# A minibinder for a DUF4375 protein

The target is a DUF4375 domain-containing protein from Paenibacillus.

Target sequence: MIIKMQTDVYRSIAQDSLGWKMIEPIIERIKGKDPIEKSQVYAKLTEGQKALFMFFVFHKHTESIDEFYWFSSYFVGDLQAWQALKKGMRQFEDEGMLRLYDQVEALVESYNRKPDRSWREAIVADLEQNEELYGKVSHLYEAYKKQAPATLEHIHYYIQHNVEEFVELVT

Starting binder: MLTRRERRFERFKRNFRRLLELLAEAEASDDPADPELLAALRKVAKSRRNGSDESAALLVAKIFDDEEE

Predicted complex (target, then binder):
């Protein structure tokens, strides 16, 4: 699903904002839609748009250490979304974030994957109730916050070299 | 008692469980009352079993919907 944008507007977008500006209209299009309509929109996305969608949906839920833990556990677990997130990061060639994603995956699997391979539900108080878990999550969260600016740079580079995947520039 | 982000997470979990129930009901049902919806839900359920990105994207998009409420 390709949006139209004035060339001057596109060229004015800050480096750390380009990714968000390319996916925000799509997120607005699907907001409030029923599951069928969301599926239809998603099916029309380019691979670059899918990668942006997965990253920014996750990234917008990492504003605190608790949210980082809760949503990582769900993305890895019952949402089954972590591999799609990693696939996008391979496309953006952010090896640092990919290594971090592997560490996050291993951590949440160790704590929340039960022996019968089902998932333990992450609860609000998990980090408060488990000092060892808190310490490990805190380490990864600090690394995530440090890496995220580089991820935005990788996304910016990818979009600039694949503009047709994201936007039709008009005069 | 619960903070805003904690309430948002609890709301997400509640809505996610409801969506999974709808997928299970769609797989168990042969009710023709809404065959288009039934077929779409069965497609999502099949995609989820196969680990496809489509089901992941659908479930994840629910997070954004619930945050605005």
């Amino acid at each position: 699903m390709i949006i139209k944008m004035q060339t001057d507007v596109y060229r004015s977008i800050a480096q750390d904002s380009l990714g968000w500006k390319m996916i925000e209209p799509i997120i607005e299009r699907i907001k409030g839609k029923d599951p069928i309509e969301k599926s239809q929109v998603y099916a029309k996305l380019t691979e670059g748009q899918k990668a942006l969608f997965m990253f920014f949906v996750f990234h917008k839920h990492t504003e605190s250490i608790d949210e980082f833990y809760w949503f990582s556990s769900y993305f890895v677990g019952d949402l089954q979304a972590w591999q799609a997130l990693k696939k996008g990061m391979r496309q953006f060639e952010d090896e640092g974030m990919l290594r971090l994603y592997d560490q996050v995956e291993a951590l949440v699997e160790s704590y929340n994957r039960k022996p019968d391979r089902s998932w333990r539900e992450a609860i609000v108080a998990d980090l408060e109730q488990n000092e060892e878990l808190y310490g490990k999550v805190s380490h990864l969260y600090e690394a995530y916050k440090k890496q995220a600016p580089a991820t935005l740079e990788h996304i910016h580079y990818y979009i600039q070299h694949n503009v047709e995947e994201f936007v039709e520039l008009v005069t | 008692m619960l903070t805003r982000r904690e309430r948002r997470f609890e709301r997400f979990k509640r809505n996610f469980r409801r969506l999974l129930e709808l997928l299970a009901e769609a797989e168990a049902s042969d009710d023709p009352a809404d065959p288009e919806l039934l077929a779409a839900l069965r497609k999502v359920a099949k995609s989820r079993r196969n680990g496809s990105d489509e089901s992941a994207a659908l479930l994840v998009a629910k997070i954004f919907d619930d945050e605005e409420e």

Every structure here is a computer model, and every effect on binding is predicted from those models rather than measured.

## Helix 3 and the target's hydrophobic surface

We begin with two mutations in the binder's third helix, p.Ala57Phe and p.Phe64Leu. Ala57 rests on the target's Tyr42 and Phe53, and Phe64 on its Ile27, Val57 and His61. This variant is predicted to bind better and becomes the parent, the design we build on. Phe57 extends its reach to target Ile30, Lys38 and Leu45, while Leu64 trades His61 for Ile30 and Phe53. The ring at 57 plausibly fills space that alanine left empty, though we cannot divide the credit.

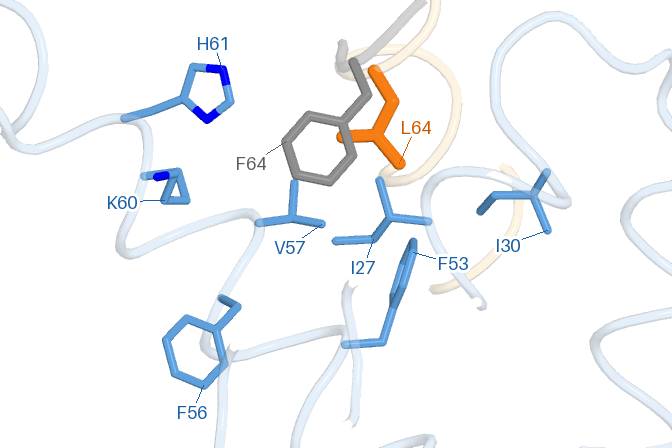
The p.Phe64Leu site beside target Ile27, Ile30, Phe53, Val57 and His61, with the old side chain gray, the new one orange and target residues blue. Throughout, dashed lines are the polar contacts of just the one model drawn; only those that persist from model to model count as bonds in the text.

On the same helix, p.Leu59Phe replaces a leucine that lies against target Leu79. Predicted affinity is lower. The ring leaves Leu79 for Tyr74, Asp78 and Ala81, and the binder's first helix loses some packing on Trp70, Tyr74 and Val124. Perhaps the extra bulk displaces that helix.

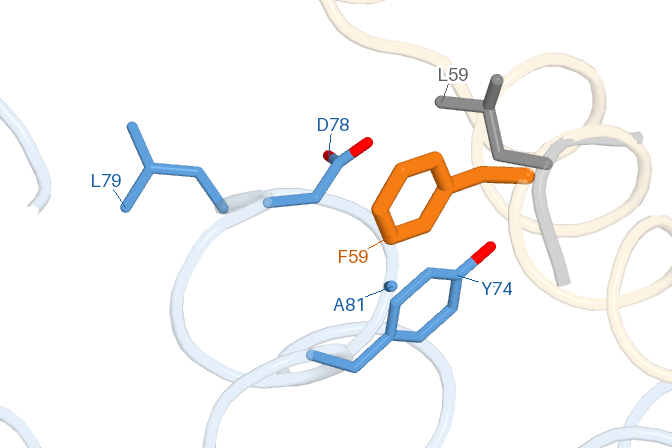
The p.Leu59Phe site with target Tyr74, Asp78, Leu79 and Ala81.

## Helix 1 and the patch around Trp70 and Tyr74

Now take p.Glu6Phe with p.Ala61Asp. In helix 1, Glu6 lies against the target's Trp70 and Val124; in helix 3, Ala61 touches its Lys38. The pair underperforms badly in silico. No reliable pose emerges, so there are no new contacts to read. Burying a charge at 61 could be costly, but either mutation may be responsible.

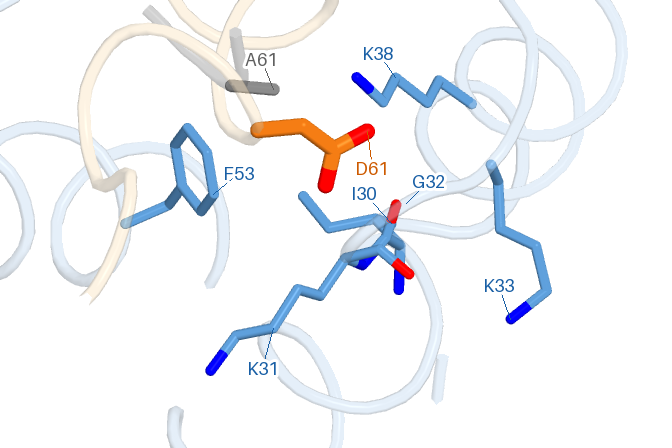
The p.Ala61Asp site, with the variant laid onto the earlier design's pose, near target Ile30, Lys38 and Phe53.

Next come p.Phe9Tyr and p.Leu37Trp. Phe9 nestles among target Trp70, Phe71 and Tyr74, and Leu37, in helix 2, touches target Ile36. The variant is predicted to bind much worse. Tyr9 keeps only Trp70, and Trp37 finds no lasting partner. The aromatic cluster may have no room for a hydroxyl, although the bulky tryptophan is also a suspect.

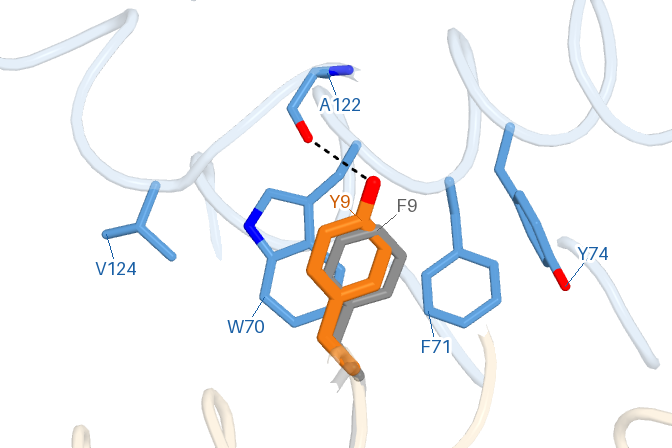
The p.Phe9Tyr site with target Trp70, Phe71 and Tyr74.

What about p.Phe16Tyr with p.Leu59Glu? The binder's Phe16 covers target Tyr74, Asp78 and Leu79, and its Leu59 shares Leu79. Predicted affinity falls sharply. Tyr16 hydrogen-bonds to Asp78 and reaches Trp70 but leaves Leu79, as contacts shift along helix 1. Glu59 still meets Leu79, putting a charge against a nonpolar side chain, which may outweigh the new hydrogen bond.

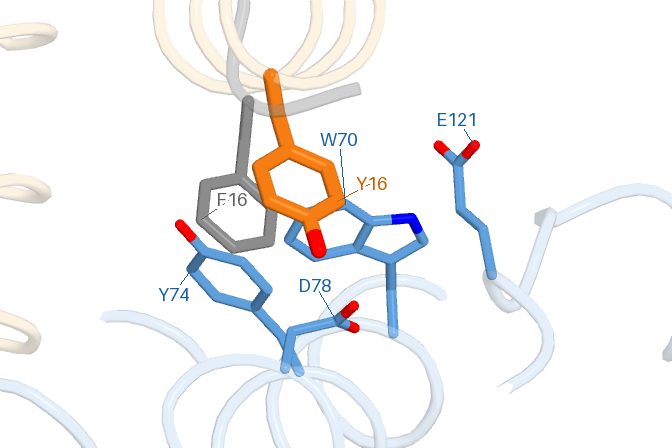
The p.Phe16Tyr site, with the old binder laid onto the new pose, beside target Trp70, Tyr74 and Asp78.

## Around the target's Ile36 and Lys38

In helix 2, p.Ala40Val enlarges a residue that touches target Ile36. Predicted affinity is essentially unchanged, and we keep the parent. Valine adds Pro35, while binder Phe57 loses Lys38, so the small changes may cancel.

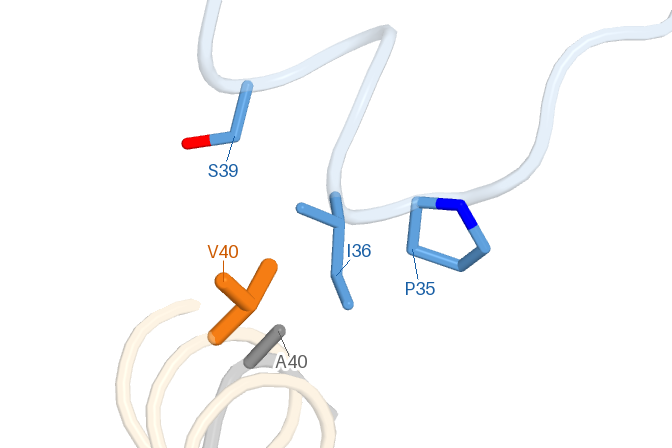
The p.Ala40Val site with target Pro35, Ile36 and Ser39.

The next variant combines p.Lys13Val and p.Ala61Phe. Lys13, in helix 1, lies along target Tyr74 and Glu121 and hydrogen-bonds to the backbone of Ala122; Ala61 sits by target Lys38. It is predicted to bind far worse. Val13 only grazes Tyr74 and Glu121, and cannot make that hydrogen bond. Phe61 adds Ile30, Tyr42 and Phe53, but binder Phe9 loses Phe71. A lost anchor, crowding at 61, or both could explain this.

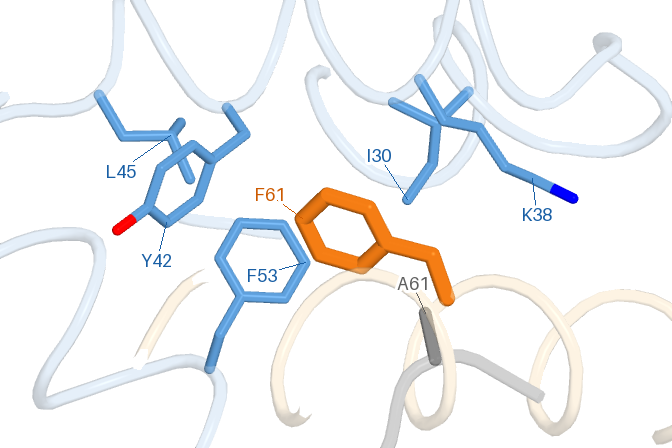
The p.Ala61Phe site with target Ile30, Lys38, Tyr42 and Phe53.

With p.Glu36Asp we shorten a helix 2 side chain that leans on the target's Ile36. The variant performs on a par with the parent in silico and is not kept. Aspartate hardly reaches Ile36, suggesting that this contact matters little.

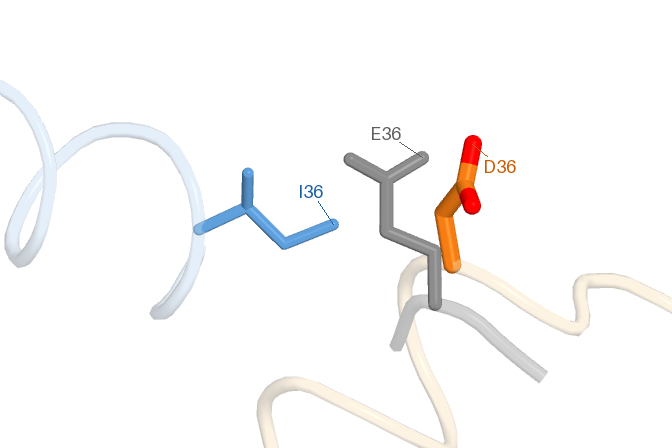
The p.Glu36Asp site with target Ile36.

We return to the binder's Lys13, with its bond to target Ala122, and Ala61, beside target Lys38, this time as p.Lys13Asp and p.Ala61Ser. Predicted affinity is much lower. Ser61 hydrogen-bonds to Lys38, but Asp13 merely brushes Trp70, and binder Glu6 loses Trp70 and Val124. Like valine, aspartate lacks lysine's reach and positive charge near target Glu121. That is a plausible cause, though both variants also change position 61.

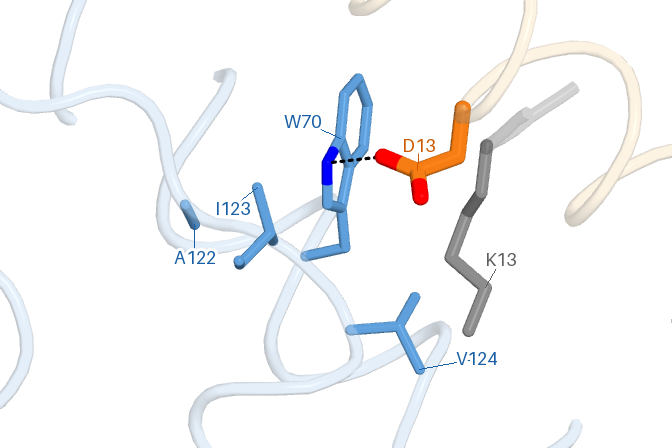
The p.Lys13Asp site, with the old binder laid onto the new pose, near target Trp70, Ala122 and Val124.

## Contacts across the three helices

Here are two charge reversals, p.Arg8Glu and p.Glu54Arg. Arg8, in helix 1, hydrogen-bonds to target His61. Glu54, in helix 3, hydrogen-bonds to target Ser39 and, through its backbone, to Tyr42, against which it also rests. The variant underperforms heavily in silico. Its pose is too uncertain to interpret, although a glutamate at 8 might be repelled by the target's nearby Glu67.

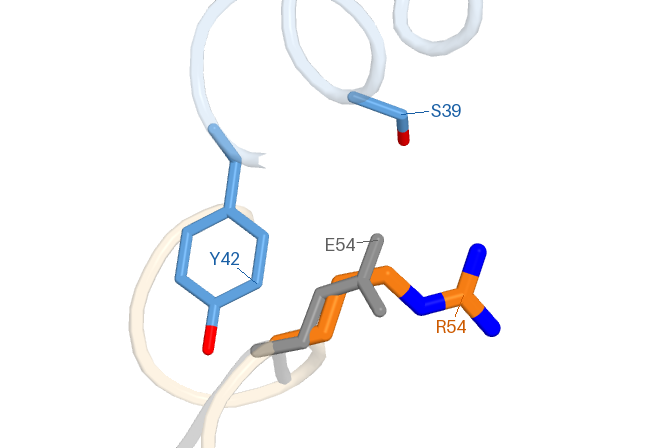
The p.Glu54Arg site with target Ser39 and Tyr42.

Now consider p.Phe12Ala and p.Val60Gly. Phe12, in helix 1, meets target Phe71 and Tyr74, while Val60, in helix 3, sits among target Phe53, Met54, Val57 and Phe75. The prediction is for far worse binding. Ala12 makes no consistent contact, Gly60 only skims Phe53 and Val57, and binder Phe16 loses Tyr74 and Asp78. Together the mutations probably hollow out the hydrophobic core, and glycine may also loosen the helix.

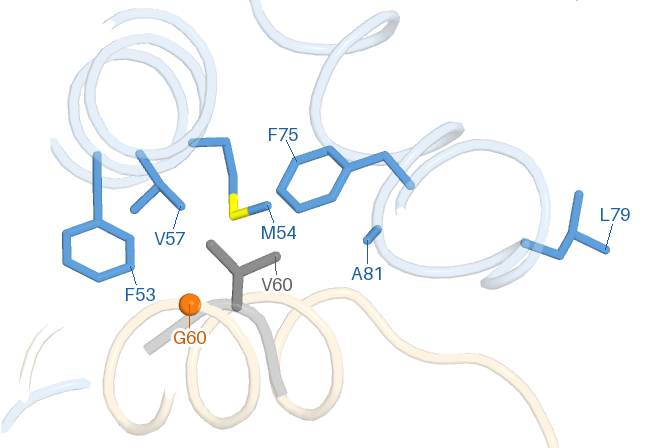
The p.Val60Gly site with target Phe53, Met54, Val57 and Phe75.

Back in helix 2, p.Leu37Ile rearranges the branching of a side chain on target Ile36. Predicted affinity holds about level, so the parent stays. Isoleucine makes only a glancing contact there, again suggesting a forgiving edge.

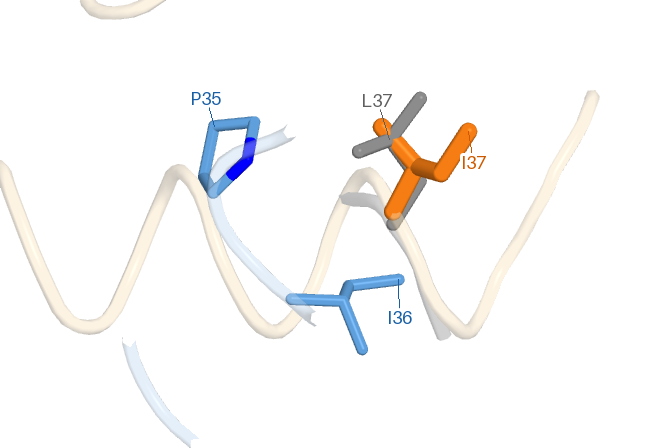
The p.Leu37Ile site with target Pro35 and Ile36.

Then we have p.Arg5Ala with p.Leu58Phe. Arg5, in helix 1, forms salt bridges with the target's Glu63 and Glu67; Leu58, in helix 3, lies on its Lys38. This variant outperforms the parent in silico and takes its place. Ala5 still touches target Glu67 without the salt bridges, and Phe58 spans Lys38 and Pro35. Aromatic rings pack well on proline, and exposed salt bridges often contribute little, but neither mutation is tested alone.

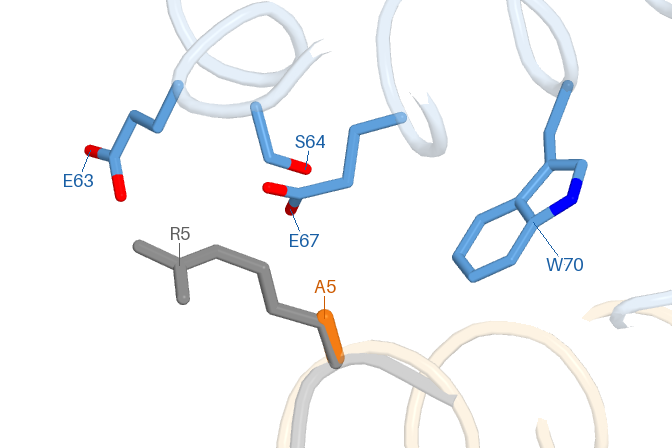
The p.Arg5Ala site with target Glu63, Ser64, Glu67 and Trp70.

## Around the target's His61 and Leu79

The next pair is p.Arg8Glu and p.Glu67Asp. In this parent, Arg8 only lightly touches the target's His61 and Glu67, while the binder's own Glu67, in its tail, rests on His61. Predicted affinity drops steeply. Asp67 gains a hydrogen bond to His61, but Glu8 has no stable partner, and helix 1 loses packing on Trp70, Phe71 and Val124. Both variants carrying Glu8 fare poorly, which fits repulsion from target Glu67 without isolating it.

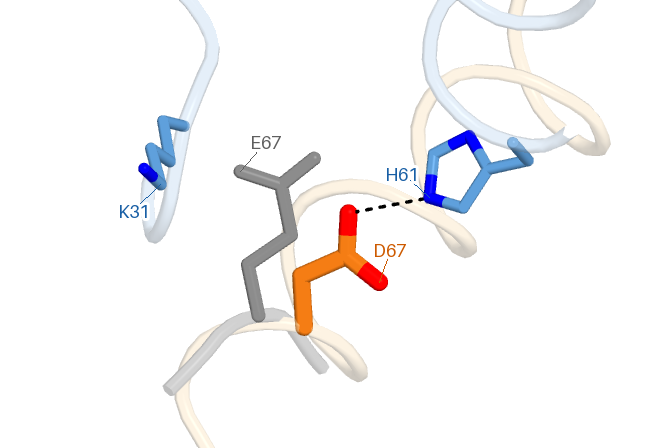
The binder's p.Glu67Asp site with target Lys31 and His61.

We revisit the end of helix 3 with p.Leu64Trp, where leucine touches target Ile27, Phe53 and Val57. The variant is predicted to bind better and is carried forward. Tryptophan keeps those partners and adds Trp20, Phe56, Lys60 and His61. Salt bridges also appear from binder Arg8 to target Glu67 and from binder Lys13 to target Glu121. This is a single mutation, so the credit is clear; the likely reason is a broad pocket that the indole fills more fully.

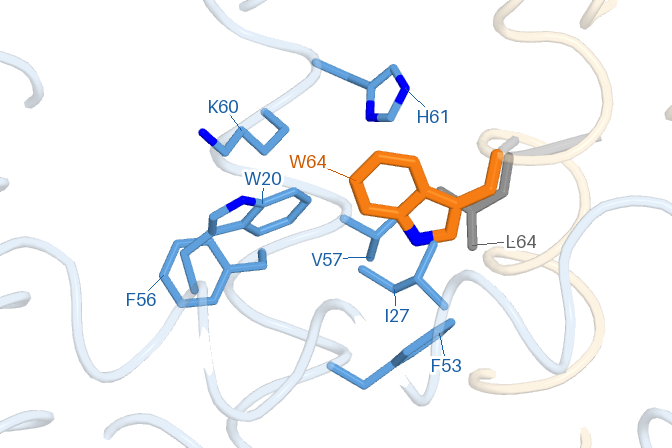
The p.Leu64Trp site with target Trp20, Ile27, Phe53, Phe56, Val57, Lys60 and His61.

On this parent we try p.Arg48Tyr with p.Leu59Phe. Arg48, in helix 2, hydrogen-bonds to target Gln80 and the backbone of Asp78, and Leu59 still sits on Leu79. The combination is predicted to bind much worse. Tyr48 loses those bonds and scarcely reaches Asp78. Phe59 again leaves Leu79, now for Tyr74, Phe75, Asp78 and Ala81, and binder Phe16 loses Tyr74. The lost bonds may compound the cost we saw for Phe59 alone.

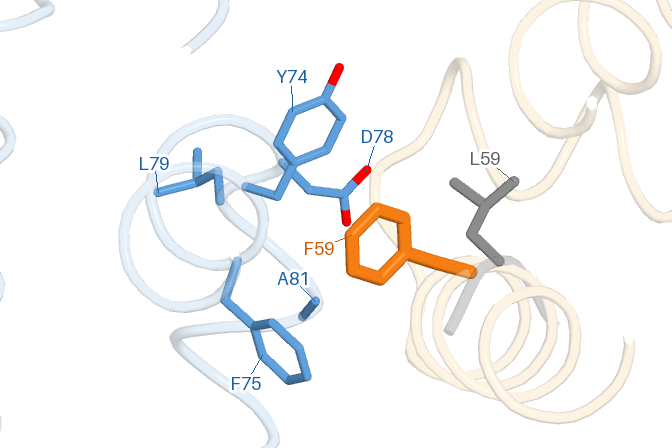
The p.Leu59Phe site with target Tyr74, Phe75, Asp78, Leu79 and Ala81.

Consider p.Ser52Asp and p.Ile63Val. Ser52, in a binder loop, has no regular contact with the target; Ile63, in helix 3, packs against target Val57, His61, Phe71 and Phe75. In silico, the variant underperforms by a wide margin. Asp52 makes no steady contact either, Val63 loses Phe75, and binder Val60 loses Phe53 and Leu79. Looser core packing is plausible, but these modest changes do not fully explain so large an effect.

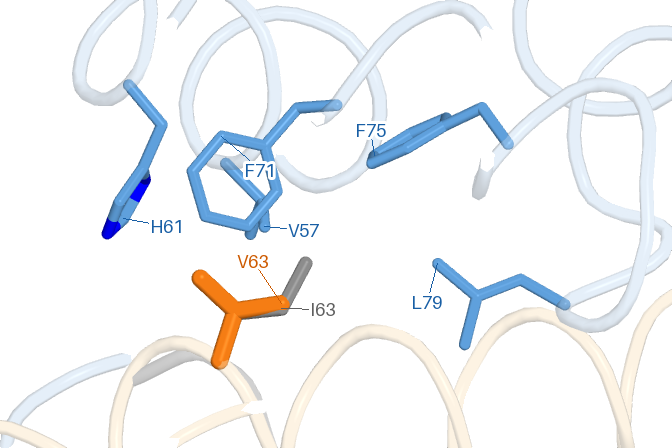
The p.Ile63Val site with target Val57, His61, Phe71 and Phe75.

Another variant pairs p.Arg48His with p.Leu59Met, altering the binder's links to target Asp78 and Gln80 and its packing on Leu79. Predicted affinity is lower. His48 preserves the hydrogen bonds but no longer packs on Gln80. Met59 stays on Leu79, although binder Val60 loses it. The fit around this target loop seems less snug, and we cannot say which mutation is responsible.

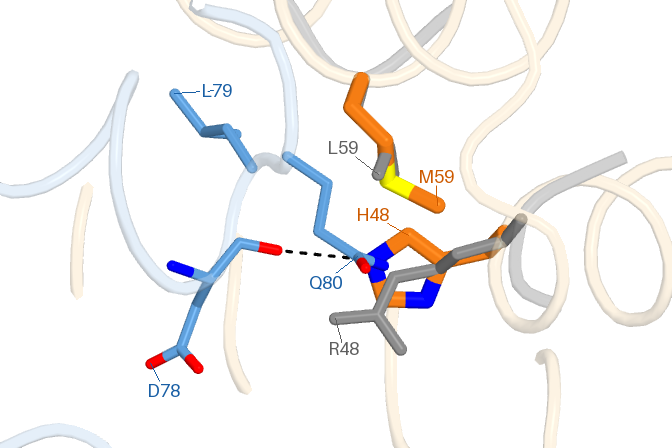
The p.Arg48His and p.Leu59Met sites with target Asp78, Leu79 and Gln80.

We also retry p.Ala40Val, in a parent where Ala40 touches both Pro35 and Ile36 of the target. It is predicted to bind about as well, and the parent stands. Valine adds Ser39, but extra contact at this edge again seems to count for little.

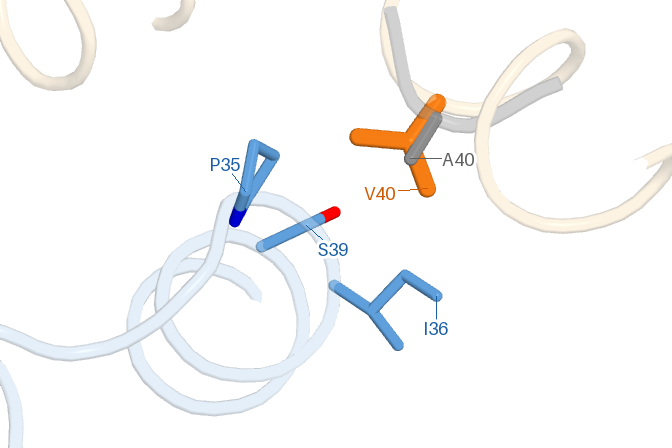
The p.Ala40Val site beside target Pro35, Ile36 and Ser39.

## What this target wants

The best design is the parent that gained Trp64. Relative to the start it carries p.Arg5Ala, p.Ala57Phe, p.Leu58Phe and p.Phe64Trp. It is predicted to bind far better than the starting binder, with a confidently modelled interface.

Final binder: MLTRAERRFERFKRNFRRLLELLAEAEASDDPADPELLAALRKVAKSRRNGSDESAFFLVAKIWDDEEE

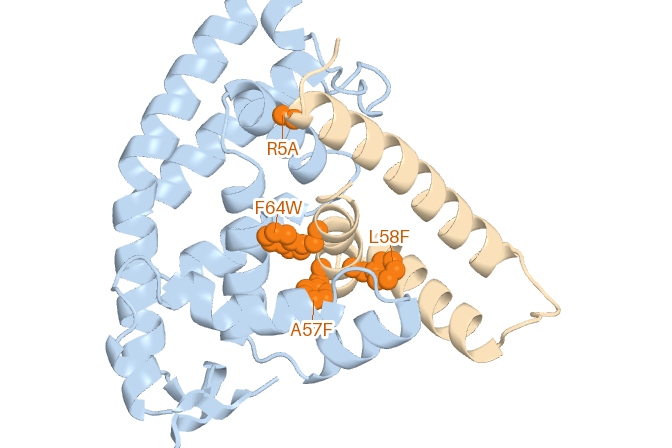
The whole final complex, with the target pale blue, the binder pale orange and the side chains that differ from the start as orange spheres.

The predictions favor a well-fitted hydrophobic face on the binder's helix 3. The clearest preference is for tryptophan at 64, in the target pocket lined by Trp20, Ile27, Phe53 and Phe56. Phenylalanines at 57 and 58 appear to suit the surfaces around target Tyr42 and Pro35, though each arrives with another mutation. Between these rings, the models favor keeping the binder's aliphatic Leu59, Val60 and Ile63, and a small Ala61.

On helix 1, they favor retaining Phe9, Phe12 and Phe16 against the target's patch around Tyr74. Long, positive side chains frame that core: binder Arg8 by target Glu67, Lys13 by Glu121 and Ala122, and Arg48 by Asp78 and Gln80. Most of this evidence comes from paired mutations, so individual contributions remain uncertain. The binder can do without arginine at 5, and conservative changes at 36, 37 and 40 make little predicted difference.

The predictions argue against phenylalanine at binder position 59 and, more tentatively, against acids at 8 and 13, polar groups in the hydrophobic face, and trimming core side chains. A new hydrogen bond or a wider spread of contacts is no guarantee of higher predicted affinity. The models favor added bulk where the target has room for it and the neighboring helix stays seated.